# Mutating a nanobody against a HEAT repeat domain-containing protein

The target, a HEAT repeat domain-containing protein from Pseudomonadota: MSTLGEILDQLHDRAQVYQILAESGDLVLMSRLDQIAVETEADVREIALGAVRAFTASADAEAWVRLIGRIQDSQSPAGACLGEMITWSMKQ

The starting nanobody, numbered sequentially along its chain: QVQLQESGGGSVQPGGSLTLSCAASGYTDGLFVTGWFRQAPGKENEGVAAIVVDLGRPTYADSVKGRFTISRDNAKDTVYLRMNSLKPEDTAIYYCASLRWDTSEGEIYAYWGQGTQVTVSS

Here is the predicted structure of the unmutated complex.
Amino acid sequence: MSTLGEILDQLHDRAQVYQILAESGDLVLMSRLDQIAVETEADVREIALGAVRAFTASADAEAWVRLIGRIQDSQSPAGACLGEMITWSMKQ
Amino acid sequence: QVQLQESGGGSVQPGGSLTLSCAASGYTDGLFVTGWFRQAPGKENEGVAAIVVDLGRPTYADSVKGRFTISRDNAKDTVYLRMNSLKPEDTAIYYCASLRWDTSEGEIYAYWGQGTQVTVSS
């Protein structure tokens, strides 16, 4: 079983991406993600998958600590995880 | 549930070496990253090293690069942190933490060990 591949497969539906982010309550990120999708003519799912791949391939120990801290403090861990990876990816 | 148990801490003189272990037990399917973190008295948690399960890719804080090595034994669900050339500023409680992605519920869980003390002093 490919753990990373199965995680990425869960993000192939854009409605699931929005539901995960909405559960986190990060409406600013959701609005920003919609804006990026329009501007780049990209599917929201593709943006999220790209962010997850970029983070797992390139993030340093500080980024992982920040991610784990966000998840620990959140009422919506999956949303916090995805949101942090997207935010990190936007800054790269 | 996943339980993480650190071991290998202790006291050592500057320049010495220690190897920490983080053994995972319970429902470990879906763990995708394990990292080592440390907290010195009066300071915030600091990321030390992390390893992504599928890729086996280590990453390190700048302060430990070249001195510390993170590795994983997939067969035993155990992550190691080999610490060489230890300095007094490495003194801290070291924690391992891991993230598990529960694909059936679409949830991510964080797990932390109880910590192991590393003391580097003359």

Nothing here was measured experimentally; all structures and binding effects are computational predictions.

## The loops around the target's W64 and Q10

In trial 1, the A50P+V52I+D102K variant's predicted grip was looser than that of the starting design, the first template. In CDR2, A50 and V52 had rested against the target's W64, while D102 in CDR3 only grazed the target's Q10. The variant could not be placed reliably. Proline may have distorted the strand, or isoleucine crowded the tryptophan.

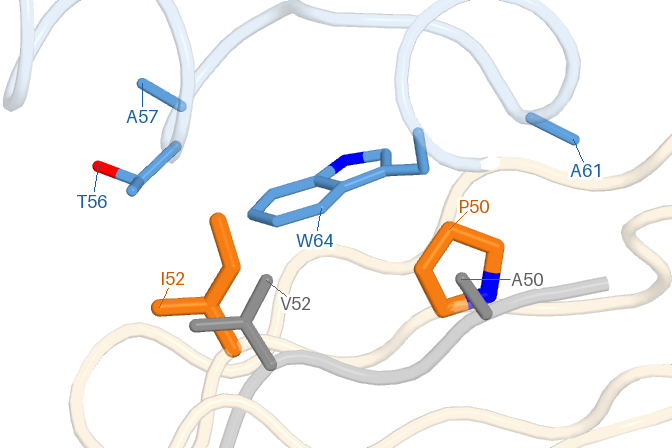
V52I and A50P near the target's T56, A57, A61 and W64, with old side chains gray, new ones orange and target residues blue. In every panel, a dashed line is a polar contact in that particular model; a bond that most other predictions lack is treated as absent in the text.

Following V33P+T103S+I108V in trial 2, the modelled complex was less stable. V33 in CDR1 had touched the target's W64. In CDR3, T103 had met the target's Q10 through packing and a backbone hydrogen bond, and I108 lay against the target's A78 and C81. With three contacts altered and no dependable pose, the cause stayed open.

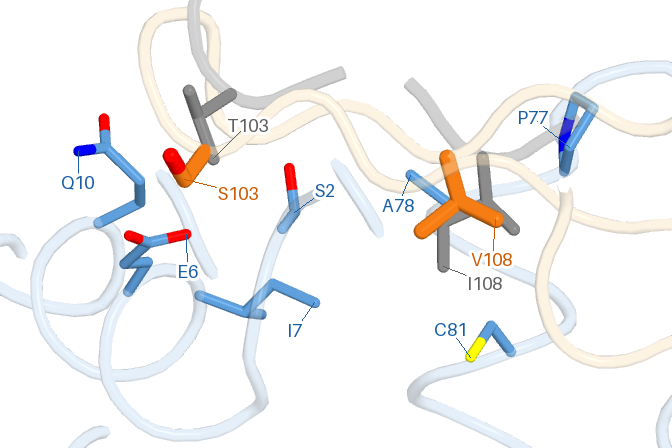
I108V and T103S near the target's E6, I7, Q10, A78 and C81.

Trial 3 tested Y109G, and the predicted effect on affinity was beneficial. This CDR3 tyrosine had made no consistent contact, and glycine merely brushed the target's I71. However, the binder's E107 no longer sat near the target's E23, so a more flexible loop may have eased repulsion between like charges. The variant became the template.

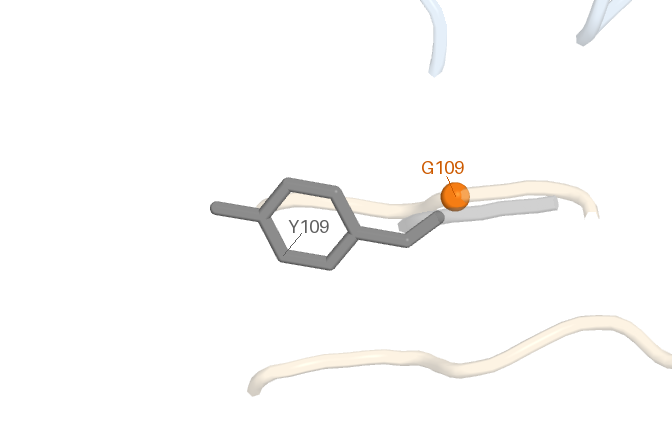
Y109G, with no target residue close enough to be drawn.

Swapping in T103P+G106R in trial 4 left a binder expected to be weaker. In the new template's CDR3, T103 lay against the target's E6, and G106 skimmed the target's Q10 and A78. No trustworthy pose emerged. Both mutations restrict the backbone, which may have kept the loop from fitting.

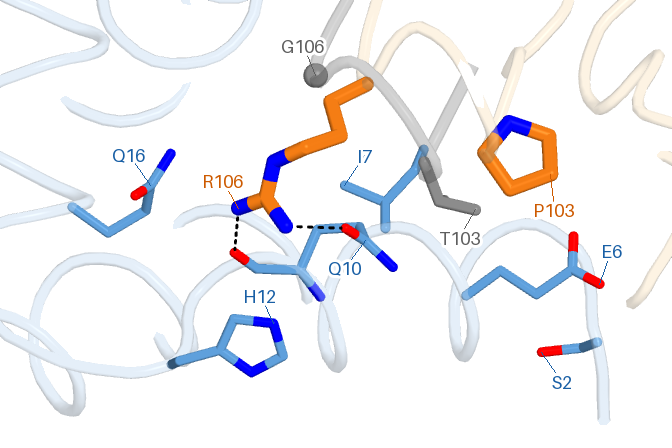
G106R and T103P near the target's E6, I7 and Q10.

## CDR2 and the hydrophobic side of CDR3

The binder bearing T59F+L99Y, in trial 5, was predicted to fall far short of the template. T59 in CDR2 had touched the target's D60 and hydrogen-bonded to the backbone of its A61. L99 in CDR3 had nestled against the target's L67, I68 and I71. The variant's position was uncertain, and either aromatic ring may have been too large.

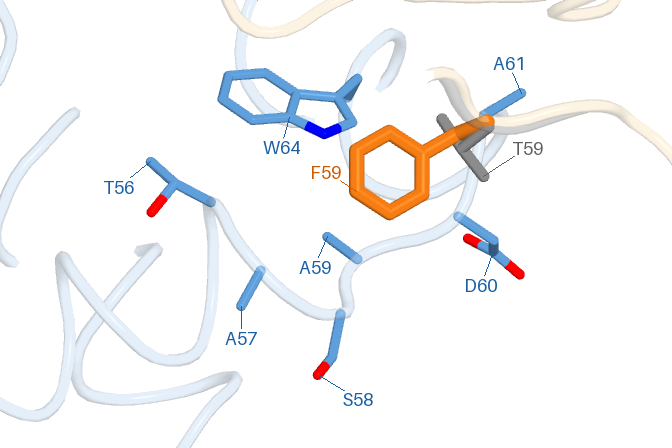
T59F, laid onto the template's pose, near the target's D60, A61 and W64.

With V33I+I108Y in trial 6, predicted binding worsened sharply. V33 had sat against the target's W64, and I108 against its I71, A78 and C81. Both replacements added bulk at existing hydrophobic contacts. Crowding is plausible, though there was no reliable model to show it.

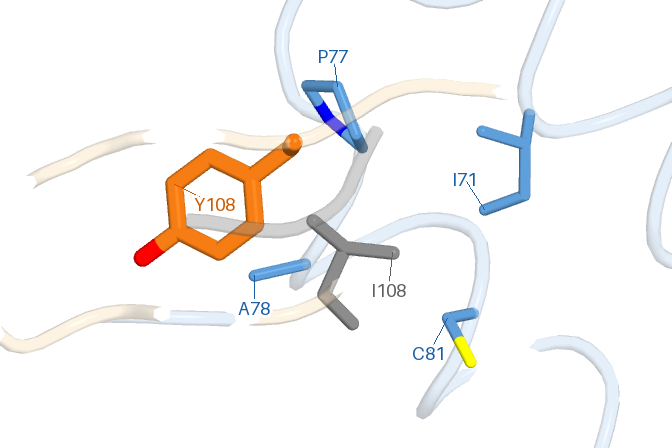
I108Y near the target's I71, P77, A78 and C81.

In trial 7, V53I+I108V+A110G gave a tighter predicted grip. Position 53 in CDR2 made no lasting contact as either residue. V108 kept isoleucine's partners and added the target's P77, while G110 traded alanine's packing on the target's I71 for light contact with its I68, I71 and Q72.

Elsewhere, the binder's F32 reached the target's L4, and W101 reached its C81 and M85, although D29 left the target's M1 and L99 left its L67. Smaller side chains may have let CDR3 settle differently, but no single mutation can take the credit. All three were carried forward.

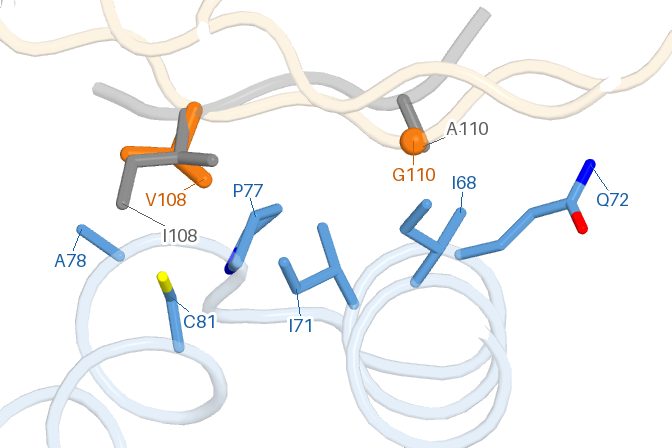
I108V and A110G near the target's I68, I71, Q72, P77, A78 and C81.

After R57N+T59M+G110N in trial 8, the computed complex was much less stable. The binder's R57, in CDR2, had only brushed the target's A57, whereas T59 rested on the target's D60 and A61. G110 had skimmed the target's I68, I71 and Q72. No convincing pose was found; the larger residues at 59 and 110 may have fitted poorly.

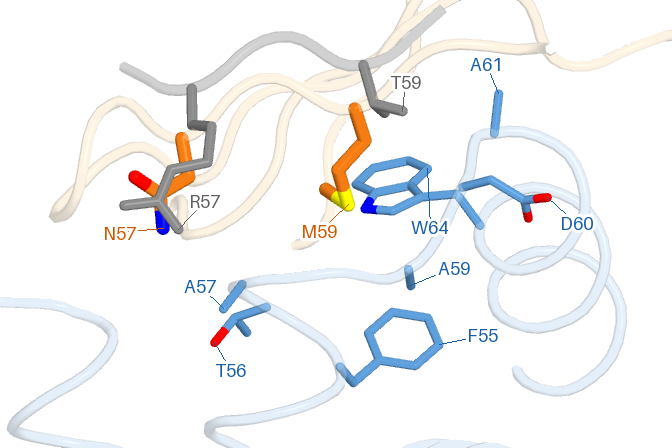
T59M and R57N near the target's T56, A57, D60 and A61.

## CDR1 and its neighbouring loops

Trial 9 combined L31I+L55I+G109E, with a strongly detrimental predicted effect on affinity. Position 31 in CDR1 lost its faint contact with the target's T3, as did 109 with the target's I71. Position 55 in CDR2 still grazed the target's T56 but no longer its L4. The binder's W101 also left the target's M85, and framework W112 left its G69. Giving up glycine at 109 may have shifted CDR3, though this was not tested alone.

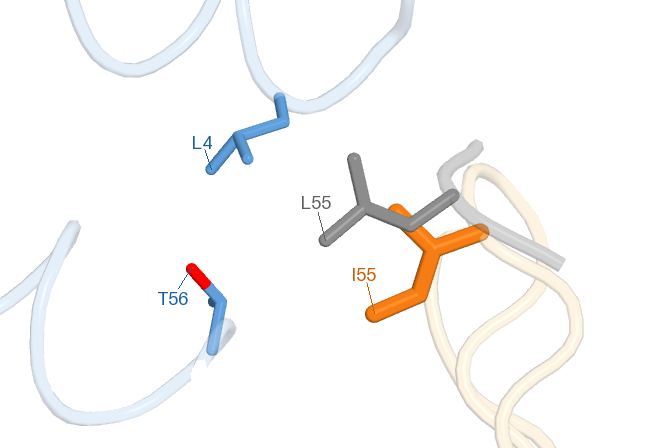
L55I near the target's L4 and T56.

Introducing F32I+R57G in trial 10 was expected to leave a far weaker binder. F32 in CDR1 had spanned the target's L4, I7 and W64, while R57 made only glancing contact with the target's A57. The variant had no dependable pose. Losing the broad aromatic ring seems the likelier cause.

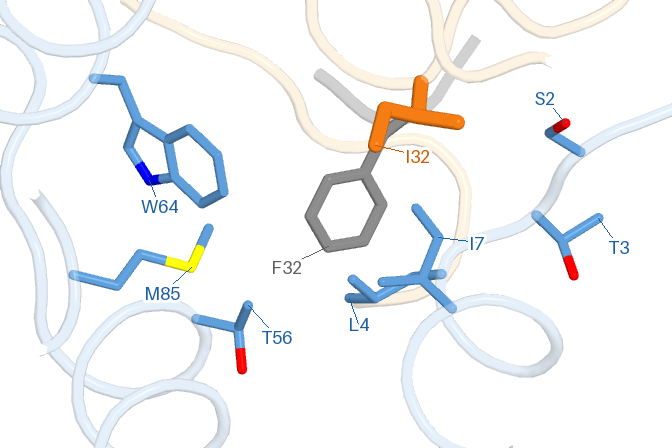
F32I near the target's L4, I7, T56 and W64.

The binder carrying F32V+L99I+T103S, in trial 11, greatly underperformed the template in the predictions. F32 had covered the target's L4, I7 and W64, L99 its I68 and I71, and T103 its E6, I7 and Q10. The binding position became uncertain. Shrinking two side chains and moving the branch point of another may have loosened all three patches.

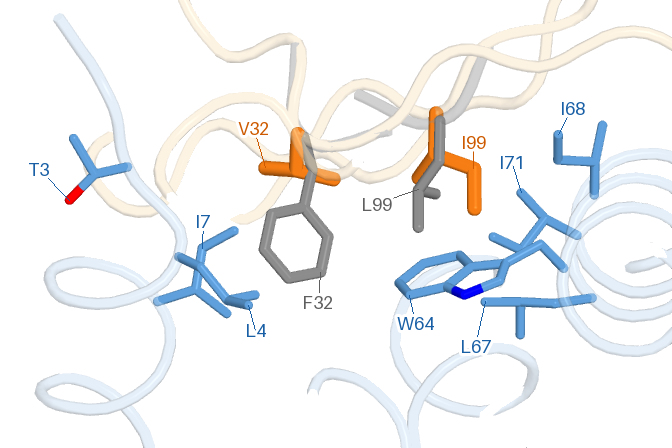
L99I and F32V near the target's L4, I7, W64, I68 and I71.

## Contacts at the target's D60, A61 and Q72

For G30A+T59R+V108A in trial 12, the predicted binding verdict was much worse. G30 in CDR1 had grazed the target's T3, T59 had met its D60 and A61, and V108 its I71, P77, A78 and C81. Arginine might in principle pair with the target's D60, but no credible pose supported that. Alanine may also have been too small at 108.

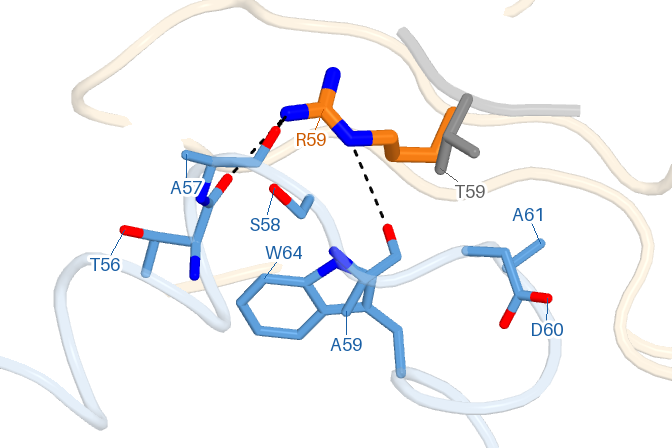
T59R near the target's D60, A61 and W64.

In trial 13, the T59V variant's modelled grip was looser. Valine kept the contact with the target's A61 but lost the one with its D60. Because valine resembles threonine with a methyl in place of the hydroxyl, this single mutation suggests that a small polar group suited the spot.

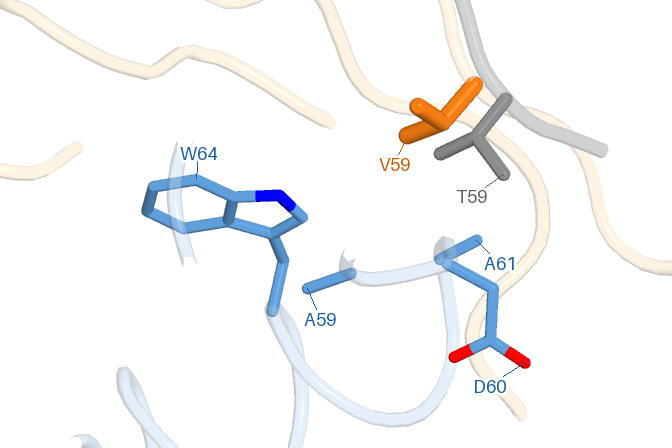
T59V near the target's A59, D60, A61 and W64.

Following G110D in trial 14, the complex was predicted to be less stable. Where glycine had made only light contacts, aspartate packed against the target's Q72 and hydrogen-bonded to it. The binder's F37, D54 and L55 also gained contacts with the target's I68, S2 and T56, respectively. Yet F32 lost the target's L4, A97 its I68, and W101 its M85. The new bonds apparently did not repay the lost hydrophobic packing, or the cost of a charge at the interface.

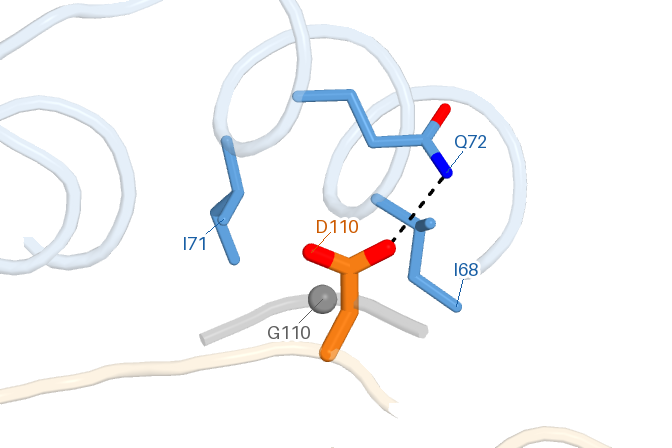
G110D near the target's I68, I71 and Q72.

## The target's helical faces

The expected effect of F32S+L55S+T103K on affinity, in trial 15, was severely detrimental. F32 had covered the target's L4, I7 and W64, L55 had skimmed its L4 and T56, and T103 had lain along its E6, I7 and Q10. The variant could not be positioned with confidence. Serines probably covered this nonpolar surface poorly, and lysine's potential attraction to the target's E6 did not rescue the combination.

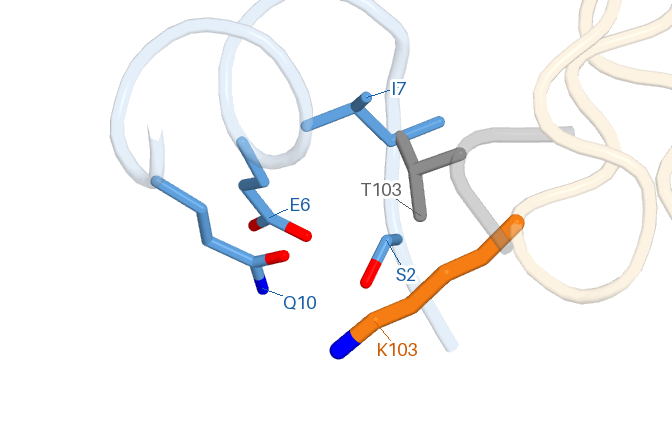
T103K near the target's S2, E6, I7 and Q10.

Swapping in T59L+L99F+Y111L in trial 16 left a much weaker predicted binder. T59 had rested on the target's D60 and A61, L99 on its I68 and I71, and Y111 in CDR3 had just reached its I68. No reliable pose resulted. As in trial 5, a lost hydroxyl at 59 came with a ring at 99, so their effects could not be separated.

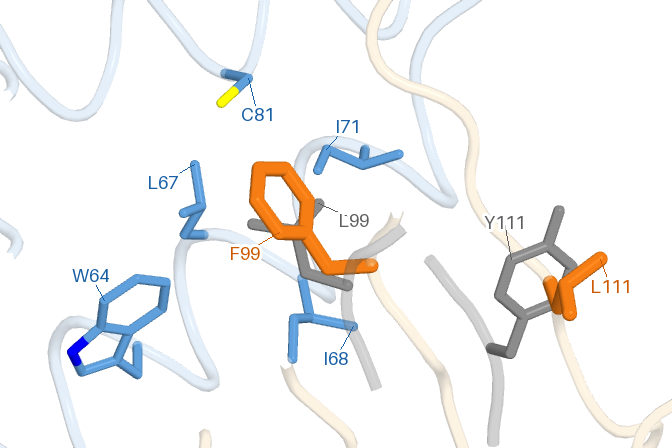
L99F and Y111L near the target's W64, L67, I68, I71 and C81.

The binder bearing L31I+D102S, in trial 17, was predicted to outperform the template by a wide margin. Position 31 still only grazed the target's T3, and 102 had no consistent contact before or after. The binder's D54 exchanged a hydrogen bond to the backbone of the target's L4 for one to its T3. These contacts hardly explain so large a gain; a change in loop shape or charge may have contributed. Both mutations entered the template.

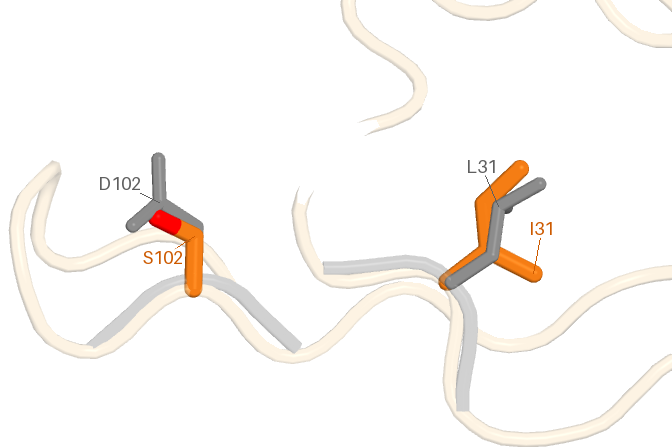
L31I and D102S, with no target residue close enough to be drawn.

With F32I+E105L in trial 18, predicted binding worsened greatly. F32 had by now spanned the target's T3, L4, I7, T56 and W64, and isoleucine lost L4 and T56. Position 105 in CDR3 made no stable contact either way. The binder's D54 shifted from its bond with the target's T3 back to L4, V52 left the target's T56, and W112 lost its hydrogen bond to the target's Q72. The missing ring probably unsettled the wider interface.

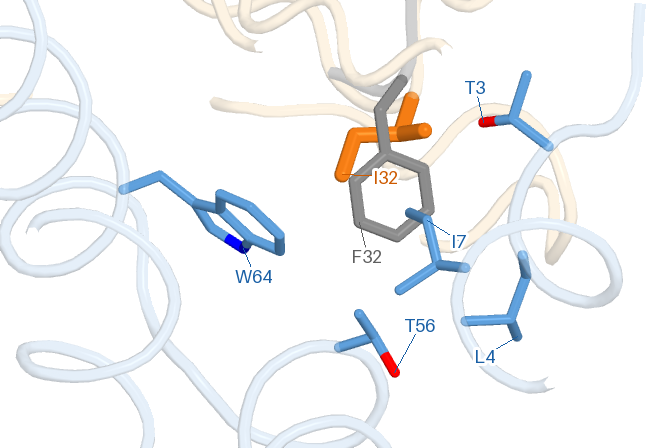
F32I near the target's T3, L4, I7, T56 and W64.

In trial 19, F32I+V33A+E105L gave a looser predicted grip than the template's. I32 retained only the target's I7, A33 still touched its W64, and L105 made no lasting contact. The changes at the binder's V52 and D54 largely recurred, but R57 gained contact with the target's S58 and a hydrogen bond to the backbone of its A59. Adding V33A thus softened the previous trial's loss, perhaps by allowing a different seating.

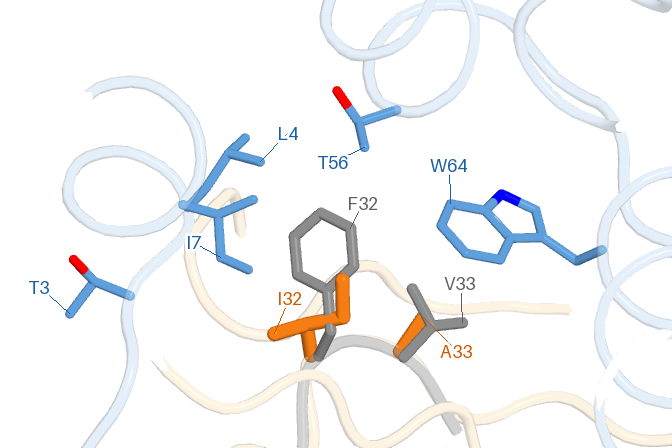
F32I and V33A near the target's T3, L4, I7, T56 and W64.

## The interface as a whole

The best design came from trial 17 and carried L31I+V53I+D102S+I108V+Y109G+A110G. It had a confidently modelled interface and was predicted to bind far better than the start.

Its sequence: QVQLQESGGGSVQPGGSLTLSCAASGYTDGIFVTGWFRQAPGKENEGVAAIVIDLGRPTYADSVKGRFTISRDNAKDTVYLRMNSLKPEDTAIYYCASLRWSTSEGEVGGYWGQGTQVTVSS

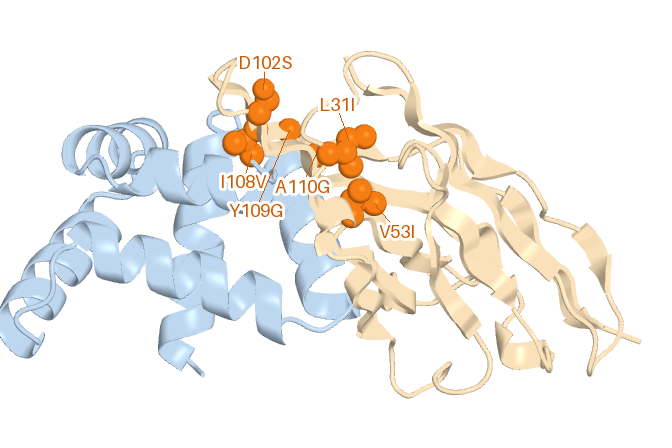
The whole final complex, with the target pale blue, the binder pale orange and side chains that differ from the start as orange spheres.

The predictions favor well-fitted hydrophobic cover of the target's helices. The binder's aromatic F32 spans the target's L4, I7, T56 and W64, with compact V33, A50 and V52 also meeting W64. In CDR3, L99 and V108 supply aliphatic packing across the target's I68, I71, P77, A78 and C81, while W101 bridges its I7, C81 and M85.

Polar contacts complete the fit: the binder's D54 bonds to the target's T3, R57 to the backbone of its T56, W101 to its Q10 and W112 to its Q72. Threonine is favored at 59, beside the target's D60 and A61, and was retained at 103, along its E6, I7 and Q10. Glycine is favored at 109 and 110.

The clearest things to avoid are valine at 59 and aspartate at 110, each predicted to weaken binding on its own. Smaller residues at 32, aromatic rings at 99 or 108, bulky residues at 59 and prolines at contact positions also fared poorly, though only in combinations. That evidence is less certain, since L31I and I108V each appeared in both a losing and a winning variant.